# Side-chain changes in a nanobody against a bacterial DUF6984 protein

The target is a bacterial DUF6984 domain-containing protein: MELNRKPTNQEVKLITLLLDKSGLSFPDDWYKKLLVCQINDGEMRSLHLFPEGKIIENRSFGEQISEYQFKDSDGVDVIVSLNIDDNGELFELDIWKTNFEKLIQLPD

The starting nanobody, numbered sequentially along its chain and not by an antibody scheme: EVQLVESGGGLVQAGGSLRLSCAASGFTFSESHMGWYRQAPGKQRVVVASILTDDTAEYPDSVKGRFTISRDNAKNTVYLQMNSLKPEDTAVYYCAKIEGAYSKHGHWGQGTQVTVSS

A model of the two together, with the target as the first chain:
Amino acid sequence: MELNRKPTNQEVKLITLLLDKSGLSFPDDWYKKLLVCQINDGEMRSLHLFPEGKIIENRSFGEQISEYQFKDSDGVDVIVSLNIDDNGELFELDIWKTNFEKLIQLPD
Amino acid sequence: EVQLVESGGGLVQAGGSLRLSCAASGFTFSESHMGWYRQAPGKQRVVVASILTDDTAEYPDSVKGRFTISRDNAKNTVYLQMNSLKPEDTAVYYCAKIEGAYSKHGHWGQGTQVTVSS
């Protein structure tokens, strides 16, 4: 039972980087009530994002607002995408290890 | 609307080669990651190549060294060069605009059949 939780400091840093890259404005306290749930995606550690602690099912993907590329510990490229729903709210942190293997480590 | 049209499939003898093409439209091709997947009868669709916007490519071990993905941003086209084909490469091959780890938000074409005979 993978329940909704607060993001780790490392996850908040990554989402902050992606928000900065997007050029979009979000409330300064976006992270304080954010809940996350890890997506069952072969252990790449993608997250569903629930802003303001609101667990709302059946939200629809809107668009990717930014992405960031880093190399995993084994040298394989990883693409991280920050997605918003069709209402403009934080929706998903998609982590794609480009050889489709499990992620070893998030960046610092 | 995103459109992806695969071509170049066919029947080939083992050890032979084929080159697949995928014509893309309806999105900014140069800013999109692309890939090739395949689906053998009764099997799940699996990735066989991915290519990033900077042309960095990745392959599963089963095709590494035999398959090469490439892209031509001027023609909005992605290619898959398949060499040293084996009967186990027989599948429908799909071009994809990759939008995440499992392309659950992504787009795929209708596919092109590749059949490798012994």
């Amino acid at each position: 039972m993978e329940l909704n939780r607060k993001p780790t400091n490392q996850e908040v840093k990554l989402i902050t980087l992606l928000l900065d890259k997007s050029g979009l404005s979000f409330p300064d306290d976006w992270y304080k009530k954010l809940l996350v749930c890890q997506i069952n995606d072969g252990e790449m550690r993608s997250l569903h994002l629930f802003p303001e602690g609101k667990i709302i099912e059946n939200r629809s993907f809107g668009e990717q607002i930014s992405e960031y590329q880093f190399k995993d510990s084994d040298g394989v490229d990883v693409i991280v995408s920050l997605n918003i729903d069709d209402n403009g709210e934080l929706f998903e942190l998609d982590i794609w290890k480009t050889n489709f293997e499990k992620l070893i480590q998030l960046p610092d | 609307e995103v459109q992806l049209v695969e071509s170049g499939g066919g029947l080939v003898q083992a050890g032979g080669s084929l080159r697949l093409s995928c014509a893309a439209s309806g999105f900014t091709f140069s800013e999109s990651h692309m890939g090739w997947y395949r689906q053998a009868p009764g099997k799940q669709r699996v990735v066989v190549a991915s290519i990033l916007t900077d042309d960095t490519a990745e392959y599963p071990d089963s095709v590494k060294g035999r398959f090469t993905i490439s892209r031509d941003n001027a023609k909005n086209t992605v290619y898959l060069q398949m060499n040293s084909l084996k009967p186990e490469d027989t599948a429908v091959y799909y071009c994809a605009k990759i939008e995440g780890a499992y392309s659950k938000h992504g787009h795929w074409g209708q596919g092109t059949q590749v059949t490798v005979s012994s």

All structures and binding outcomes described here are computed predictions, not measurements.

Variant 1. Asparagine goes in place of Glu99 in the binder's CDR3, where the glutamate only grazes target Phe61 and Asp94. The modelled interface improves, and this variant becomes the parent, the design against which further changes are judged. The asparagine brushes target Phe61 and Gln64, while binder Ser50 loses its hydrogen bond to the backbone of target Thr98 and binder Glu58 parts from target Asn99. The gain may come from removing a negative charge near the acidic Asp94.

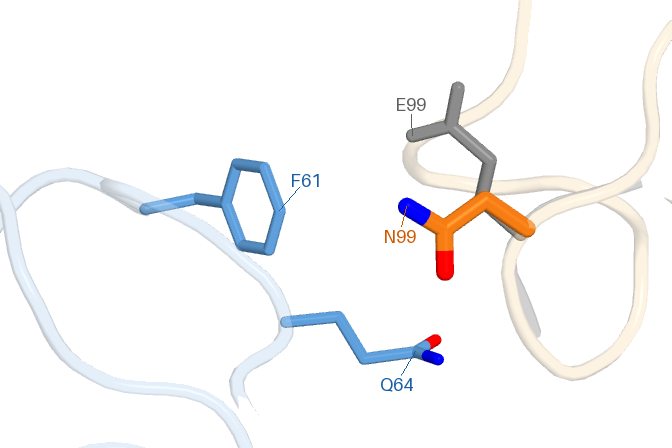
Asparagine (orange) in place of binder Glu99 (gray), with target Phe61 and Gln64 in blue. In every panel, a dashed line is a polar contact in that particular model; the text counts only contacts that most of the models share.

Variant 2. In CDR2, arginine is tried in place of Ser50, which rests against target Trp96. The change is expected to reduce affinity greatly, so the parent stays. No reliable binding arrangement emerges, leaving no new contacts to examine. A long, charged side chain probably cannot fit where serine meets the indole ring.

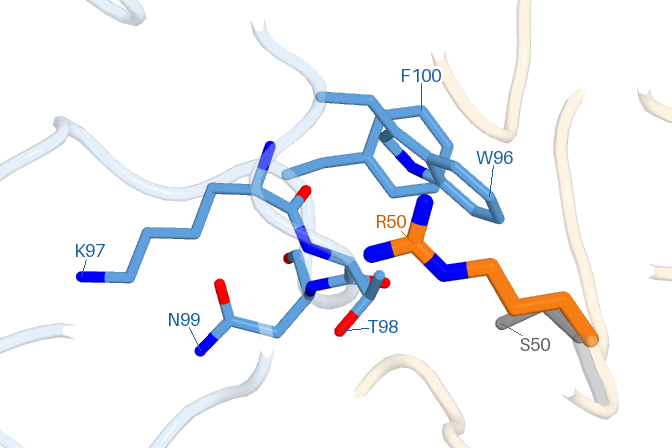
Arginine in place of binder Ser50, overlaid on the parent's pose, with target Trp96, Thr98 and Phe100.

Variant 3. Tryptophan stands in place of Ile98, a CDR3 residue that also leans on target Trp96. The modelled interface deteriorates sharply, and isoleucine is kept. The nanobody can no longer be placed on the target with confidence. Two aromatic rings can stack favorably, but this spot likely lacks room for the second.

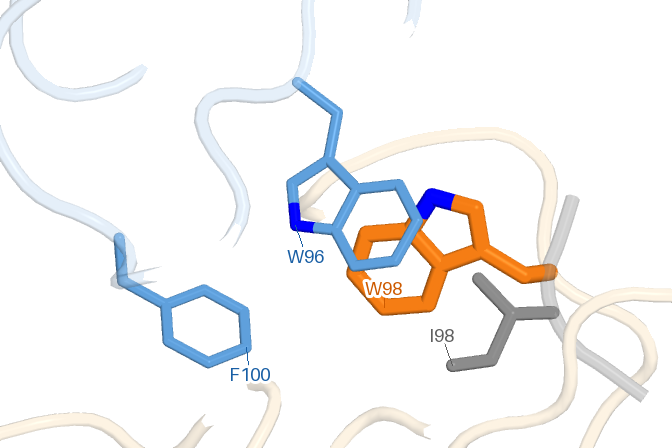
Tryptophan in place of binder Ile98, with target Trp96 and Phe100.

Variant 4. This variant has serine in place of Gly100, a CDR3 residue in glancing contact with target Asp94 and Trp96. Affinity is expected to fall, and the change is dropped. Serine settles against Asp94, and binder Ser50 and Glu58 regain their earlier contacts. However, binder Ala101 loses both its backbone hydrogen bond to Asp94 and its contact with Trp96, binder Leu52 leaves target Thr98, and binder Asp61 nears the like-charged target Glu101. Even a small side chain here seems to disturb how the loop sits.

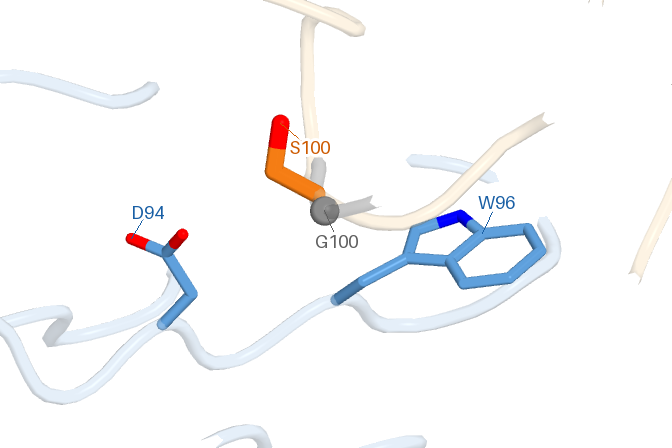
Serine in place of binder Gly100, with target Asp94 and Trp96.

Variant 5. Two glutamates enter together, in place of Leu52 in CDR2 and Gly100 in CDR3. The leucine lies across target Asp77, Ile79, Trp96 and Thr98, and the glycine skims target Asp94 and Trp96. The pair is expected to reduce affinity severely and is not kept. No dependable complex is predicted. Both changes bring negative charge toward target aspartates, and one also removes a hydrophobic contact, so either or both could be responsible.

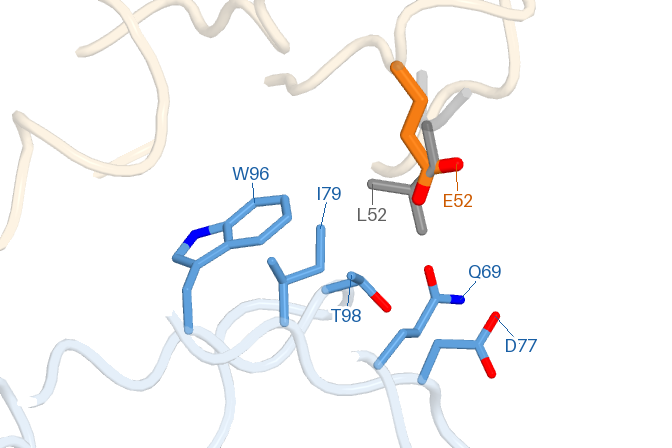
Glutamate in place of binder Leu52, with target Asp77, Ile79, Trp96 and Thr98.

Variant 6. Alanine goes in place of His105 in CDR3, whose ring lies against target Phe61 and hydrogen-bonds to target Glu92. The modelled interface deteriorates greatly, and the parent stands. The prediction settles on no trustworthy placement. A methyl group offers neither the ring surface nor the hydrogen bond, which suggests that the histidine helps anchor the loop.

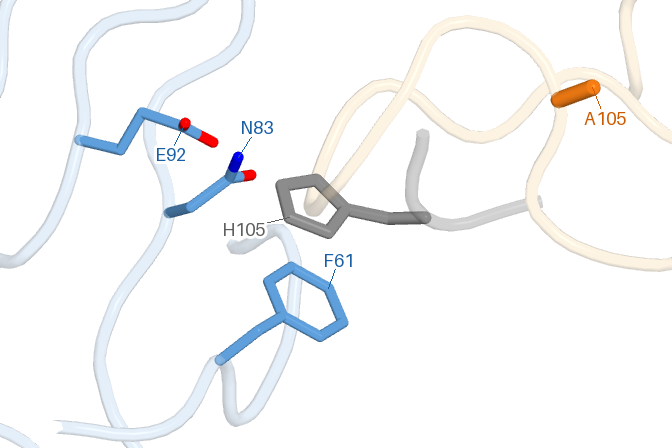
Alanine in place of binder His105, overlaid on the parent's pose, with target Phe61, Asn83 and Glu92.

Variant 7. Glycine in place of Asp54 in CDR2 is paired with valine in place of Ile98 in CDR3. The aspartate hydrogen-bonds to target Gln69, and the isoleucine touches target Trp96. Together the changes are expected to enhance affinity, and both pass into the new parent. Glycine makes no lasting contact, while valine keeps the contact with Trp96. Shedding a negative charge near an acidic surface may outweigh the lost hydrogen bond, or the smaller valine may fit more easily; the two effects cannot be separated.

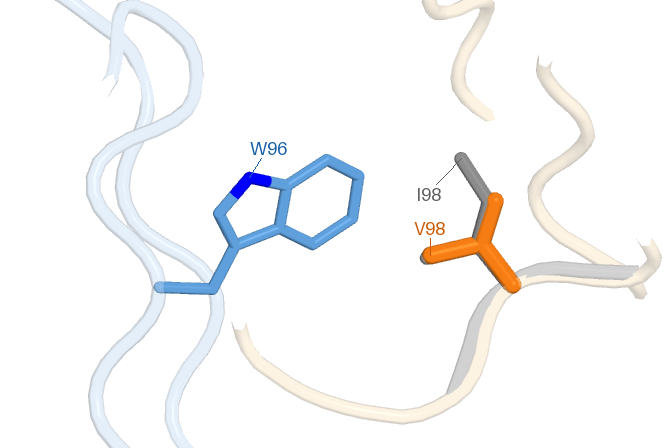
Valine in place of binder Ile98, with target Trp96.

Variant 8. Asparagine is put in place of Ser103, a CDR3 residue with no persistent target contact. The modelled interface improves, making this variant the parent. The asparagine does not engage the target either, so the contacts do not explain the gain.

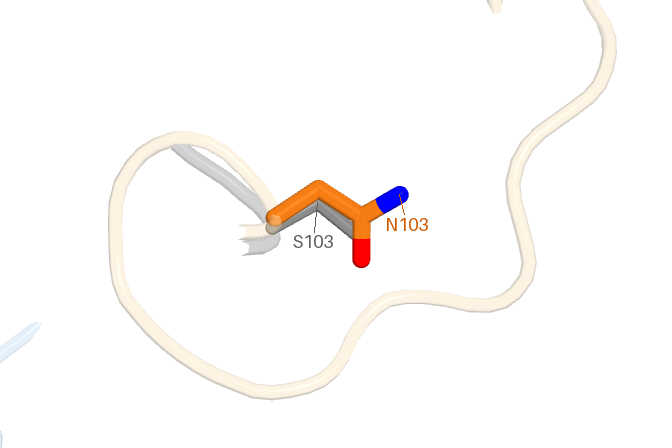
Asparagine in place of binder Ser103, with no target residue near enough to be drawn.

Variant 9. CDR1 receives arginine in place of His33, which hydrogen-bonds to target Glu67 and nestles against target Ile79 and Trp96. A large drop in affinity is expected, and histidine stays. Arginine forms a salt bridge with Glu67 and still meets both hydrophobic residues, but binder Leu52 loses touch with Ile79. The longer side chain may crowd this patch enough to outweigh an attractive charge pair.

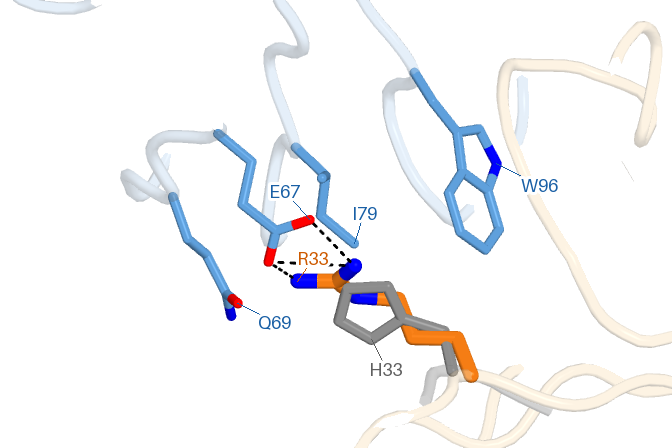
Arginine in place of binder His33, with target Glu67, Gln69, Ile79 and Trp96.

Variant 10. CDR3 takes valine in place of Ala101 and glutamate in place of His105. The alanine touches target Trp96 and bonds through its backbone to target Asp94; the histidine contacts target Phe61 and hydrogen-bonds to target Glu92. The modelled interface deteriorates markedly, and neither change is kept. Valine preserves alanine's contacts and adds target Met44, whereas glutamate loses Glu92 and only skims Phe61. Binder Tyr102 also slips off target Met44 and Phe100. Repulsion between the new glutamate and Glu92 is a plausible cause, though crowding by valine may contribute.

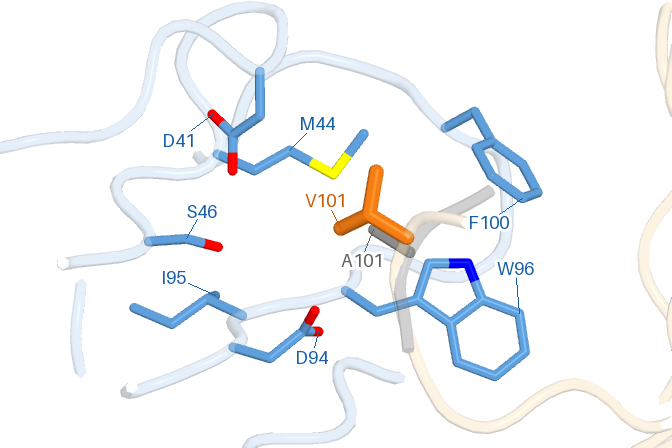
Valine in place of binder Ala101, with target Met44, Asp94, Trp96 and Phe100.

Variant 11. Alanine in place of Gly100 adds a methyl group where CDR3 lightly meets target Asp94 and Trp96. This is expected to reduce affinity substantially, so glycine remains. The alanine makes a backbone hydrogen bond to Asp94, but the nanobody shifts on the target. Binder Leu52, Ala101 and Tyr102 lose target Asp77, Trp96 and Met44, respectively. New contacts from binder Ser50 and Glu58 apparently do not make up for that displacement.

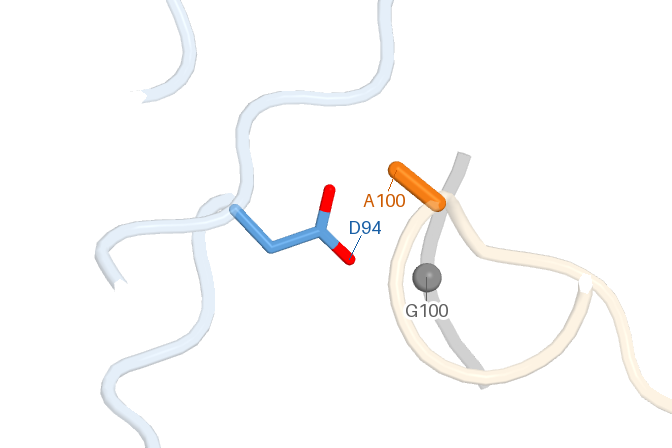
Alanine in place of binder Gly100, with target Asp94.

Variant 12. Asparagine is tried in place of His33, the CDR1 residue spanning target Glu67, Ile79 and Trp96. The modelled interface deteriorates steeply, and the parent is unchanged. Only the Trp96 contact survives. Asparagine can donate hydrogen bonds, but it appears too short to reach Glu67 or cover Ile79.

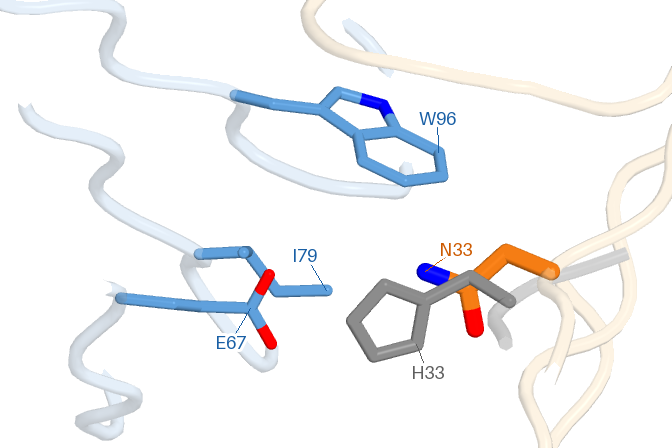
Asparagine in place of binder His33, with target Glu67, Ile79 and Trp96.

Variant 13. Tyrosine in place of Gly100 brings an aromatic ring to the CDR3 position that grazes target Asp94 and Trp96. Predicted affinity falls far below the parent's, and the change is set aside. Tyrosine reaches target Phe61, Gln64, Ser81 and Asp94, and binder Asn99 gains a backbone hydrogen bond to Ser81, while binder Leu52 loses target Ile79. The contacts alone explain the result poorly. The loop may depend on a backbone shape that glycine adopts most easily.

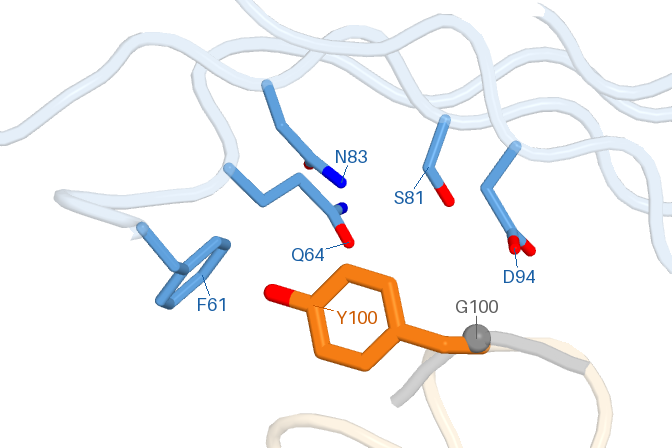
Tyrosine in place of binder Gly100, with target Phe61, Gln64, Ser81 and Asp94.

Variant 14. Asparagine goes in place of Tyr102, which extends from CDR3 to target Asp41, Met44 and Phe100. The change is expected to reduce affinity sharply and is not carried forward. Asparagine retains just a faint contact with target Phe100. Its small, polar amide probably cannot cover the largely hydrophobic surface that the ring occupies.

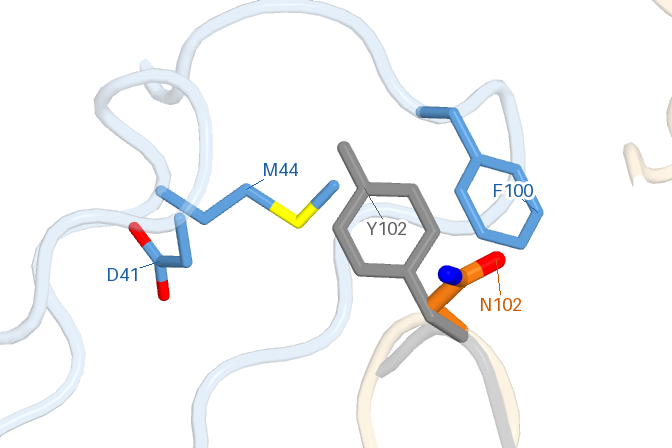
Asparagine in place of binder Tyr102, with target Asp41, Met44 and Phe100.

Variant 15. With valine in place of Tyr102, a branched hydrocarbon replaces the binder ring that meets target Asp41, Met44 and Phe100. The modelled interface deteriorates severely, and tyrosine is retained. Valine holds no stable contact with the target, although binder Ala101 now reaches Met44. Hydrophobic character without length seems insufficient here.

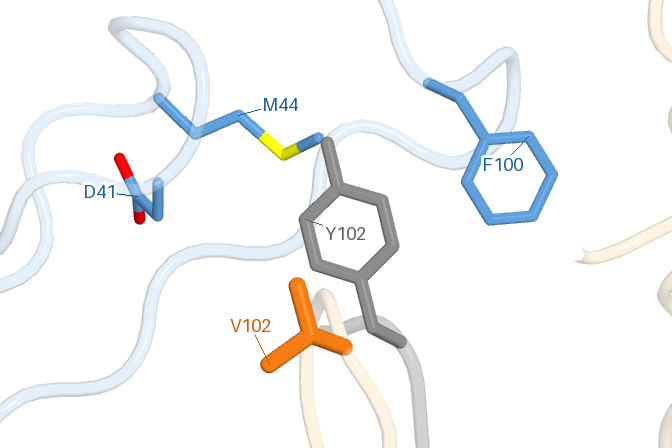
Valine in place of binder Tyr102, with target Asp41, Met44 and Phe100.

Variant 16. Two CDR3 changes are combined: arginine in place of Asn99, which brushes target Phe61 and Gln64, and leucine in place of Tyr102, which covers target Asp41, Met44 and Phe100. Much weaker binding is predicted, so both are discarded. Arginine hydrogen-bonds to Gln64, but leucine keeps only Asp41, and binder Lys104 loses a salt bridge with target Asp94. Losing the ring is a likely cost, given variants 14 and 15, but the arginine's own effect is unknown.

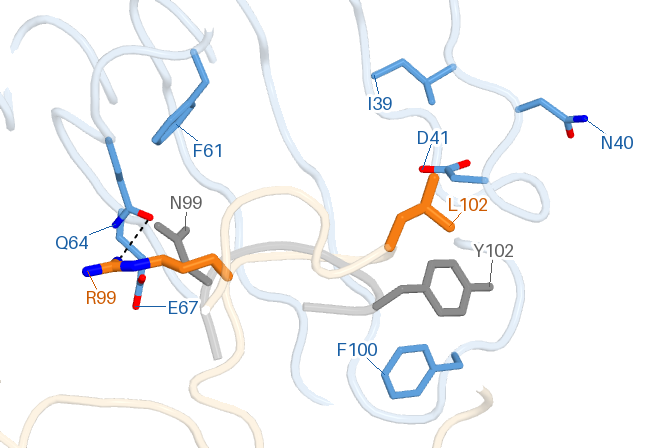
Leucine in place of binder Tyr102 and arginine in place of binder Asn99, with target Asp41, Phe61, Gln64 and Phe100.

Variant 17. Serine in place of Gly100 returns, now in a parent carrying the changes from variants 7 and 8, where the glycine still skims target Asp94 and Trp96. The modelled interface deteriorates greatly, and the parent holds. Serine makes the same light contacts as glycine, so the contacts give no explanation. A backbone preference for glycine would fit this result and the others at this position.

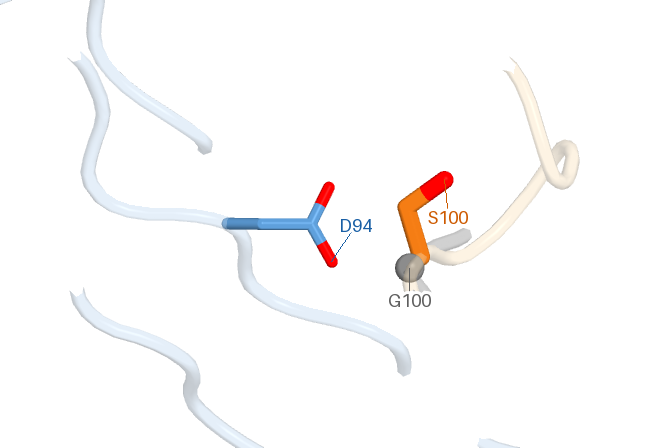
Serine in place of binder Gly100, with target Asp94.

Variant 18. Methionine stands in place of His105, the CDR3 residue that lies against target Phe61 and Glu92 and hydrogen-bonds to the latter. It is expected to reduce affinity by a wide margin and is not adopted. Methionine keeps Phe61 but loses Glu92, and binder Tyr102 comes away from target Met44 and Phe100. The position appears to need polar bonding as well as nonpolar contact.

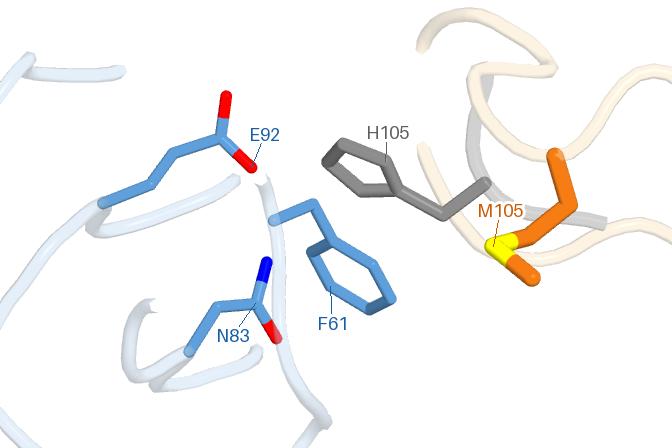
Methionine in place of binder His105, with target Phe61, Asn83 and Glu92.

Variant 19. Tryptophan in place of His33 enlarges the CDR1 ring that bonds to target Glu67 and touches target Ile79 and Trp96. The modelled interface deteriorates drastically, and histidine is kept. No credible bound arrangement is found. Tryptophan also has a ring nitrogen that can donate a hydrogen bond, so its bulk is the likelier obstacle.

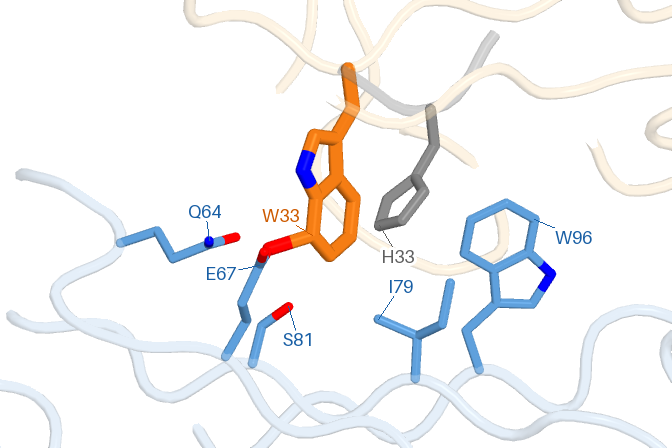
Tryptophan in place of binder His33, with target Glu67, Ile79 and Trp96.

The best design overall is variant 8: EVQLVESGGGLVQAGGSLRLSCAASGFTFSESHMGWYRQAPGKQRVVVASILTGDTAEYPDSVKGRFTISRDNAKNTVYLQMNSLKPEDTAVYYCAKVNGAYNKHGHWGQGTQVTVSS

It carries glycine in place of Asp54, valine in place of Ile98, asparagine in place of Glu99 and asparagine in place of Ser103. Together these are expected to enhance affinity greatly over the starting nanobody, although the interface is predicted with only moderate confidence.

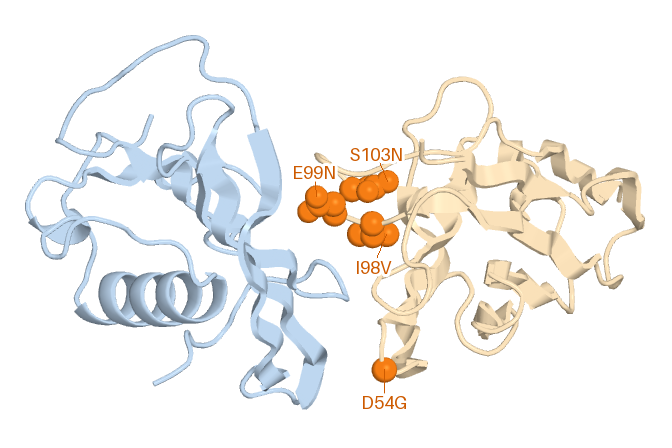
The whole final complex, with the target in pale blue, the binder in pale orange and the side chains that differ from the start as orange spheres.

The predictions favor a binder that surrounds target Trp96 with small or medium side chains, supplied here by His33, Ser50, Leu52, Val98 and Ala101. Three binder rings appear to carry much of the interface. His33 combines a hydrogen bond to target Glu67 with hydrophobic contact, His105 does likewise with target Glu92 and Phe61, and Tyr102 spans target Asp41, Met44 and Phe100. Every replacement tried for these rings fares far worse in the predictions. Glycine is preferred at binder position 100, next to the backbone hydrogen bond from Ala101 to target Asp94.

The site is acidic, and binder Lys104 pairs with target Glu92 and Asp94. In keeping with this, the favored design has neutral residues at binder positions 54 and 99, though the change at 54 is never tested alone. The predictions argue against adding acidic groups near the target's carboxylates, putting bulky residues at binder positions 33, 50 or 98, or giving position 100 a side chain, even when a change offers an extra contact.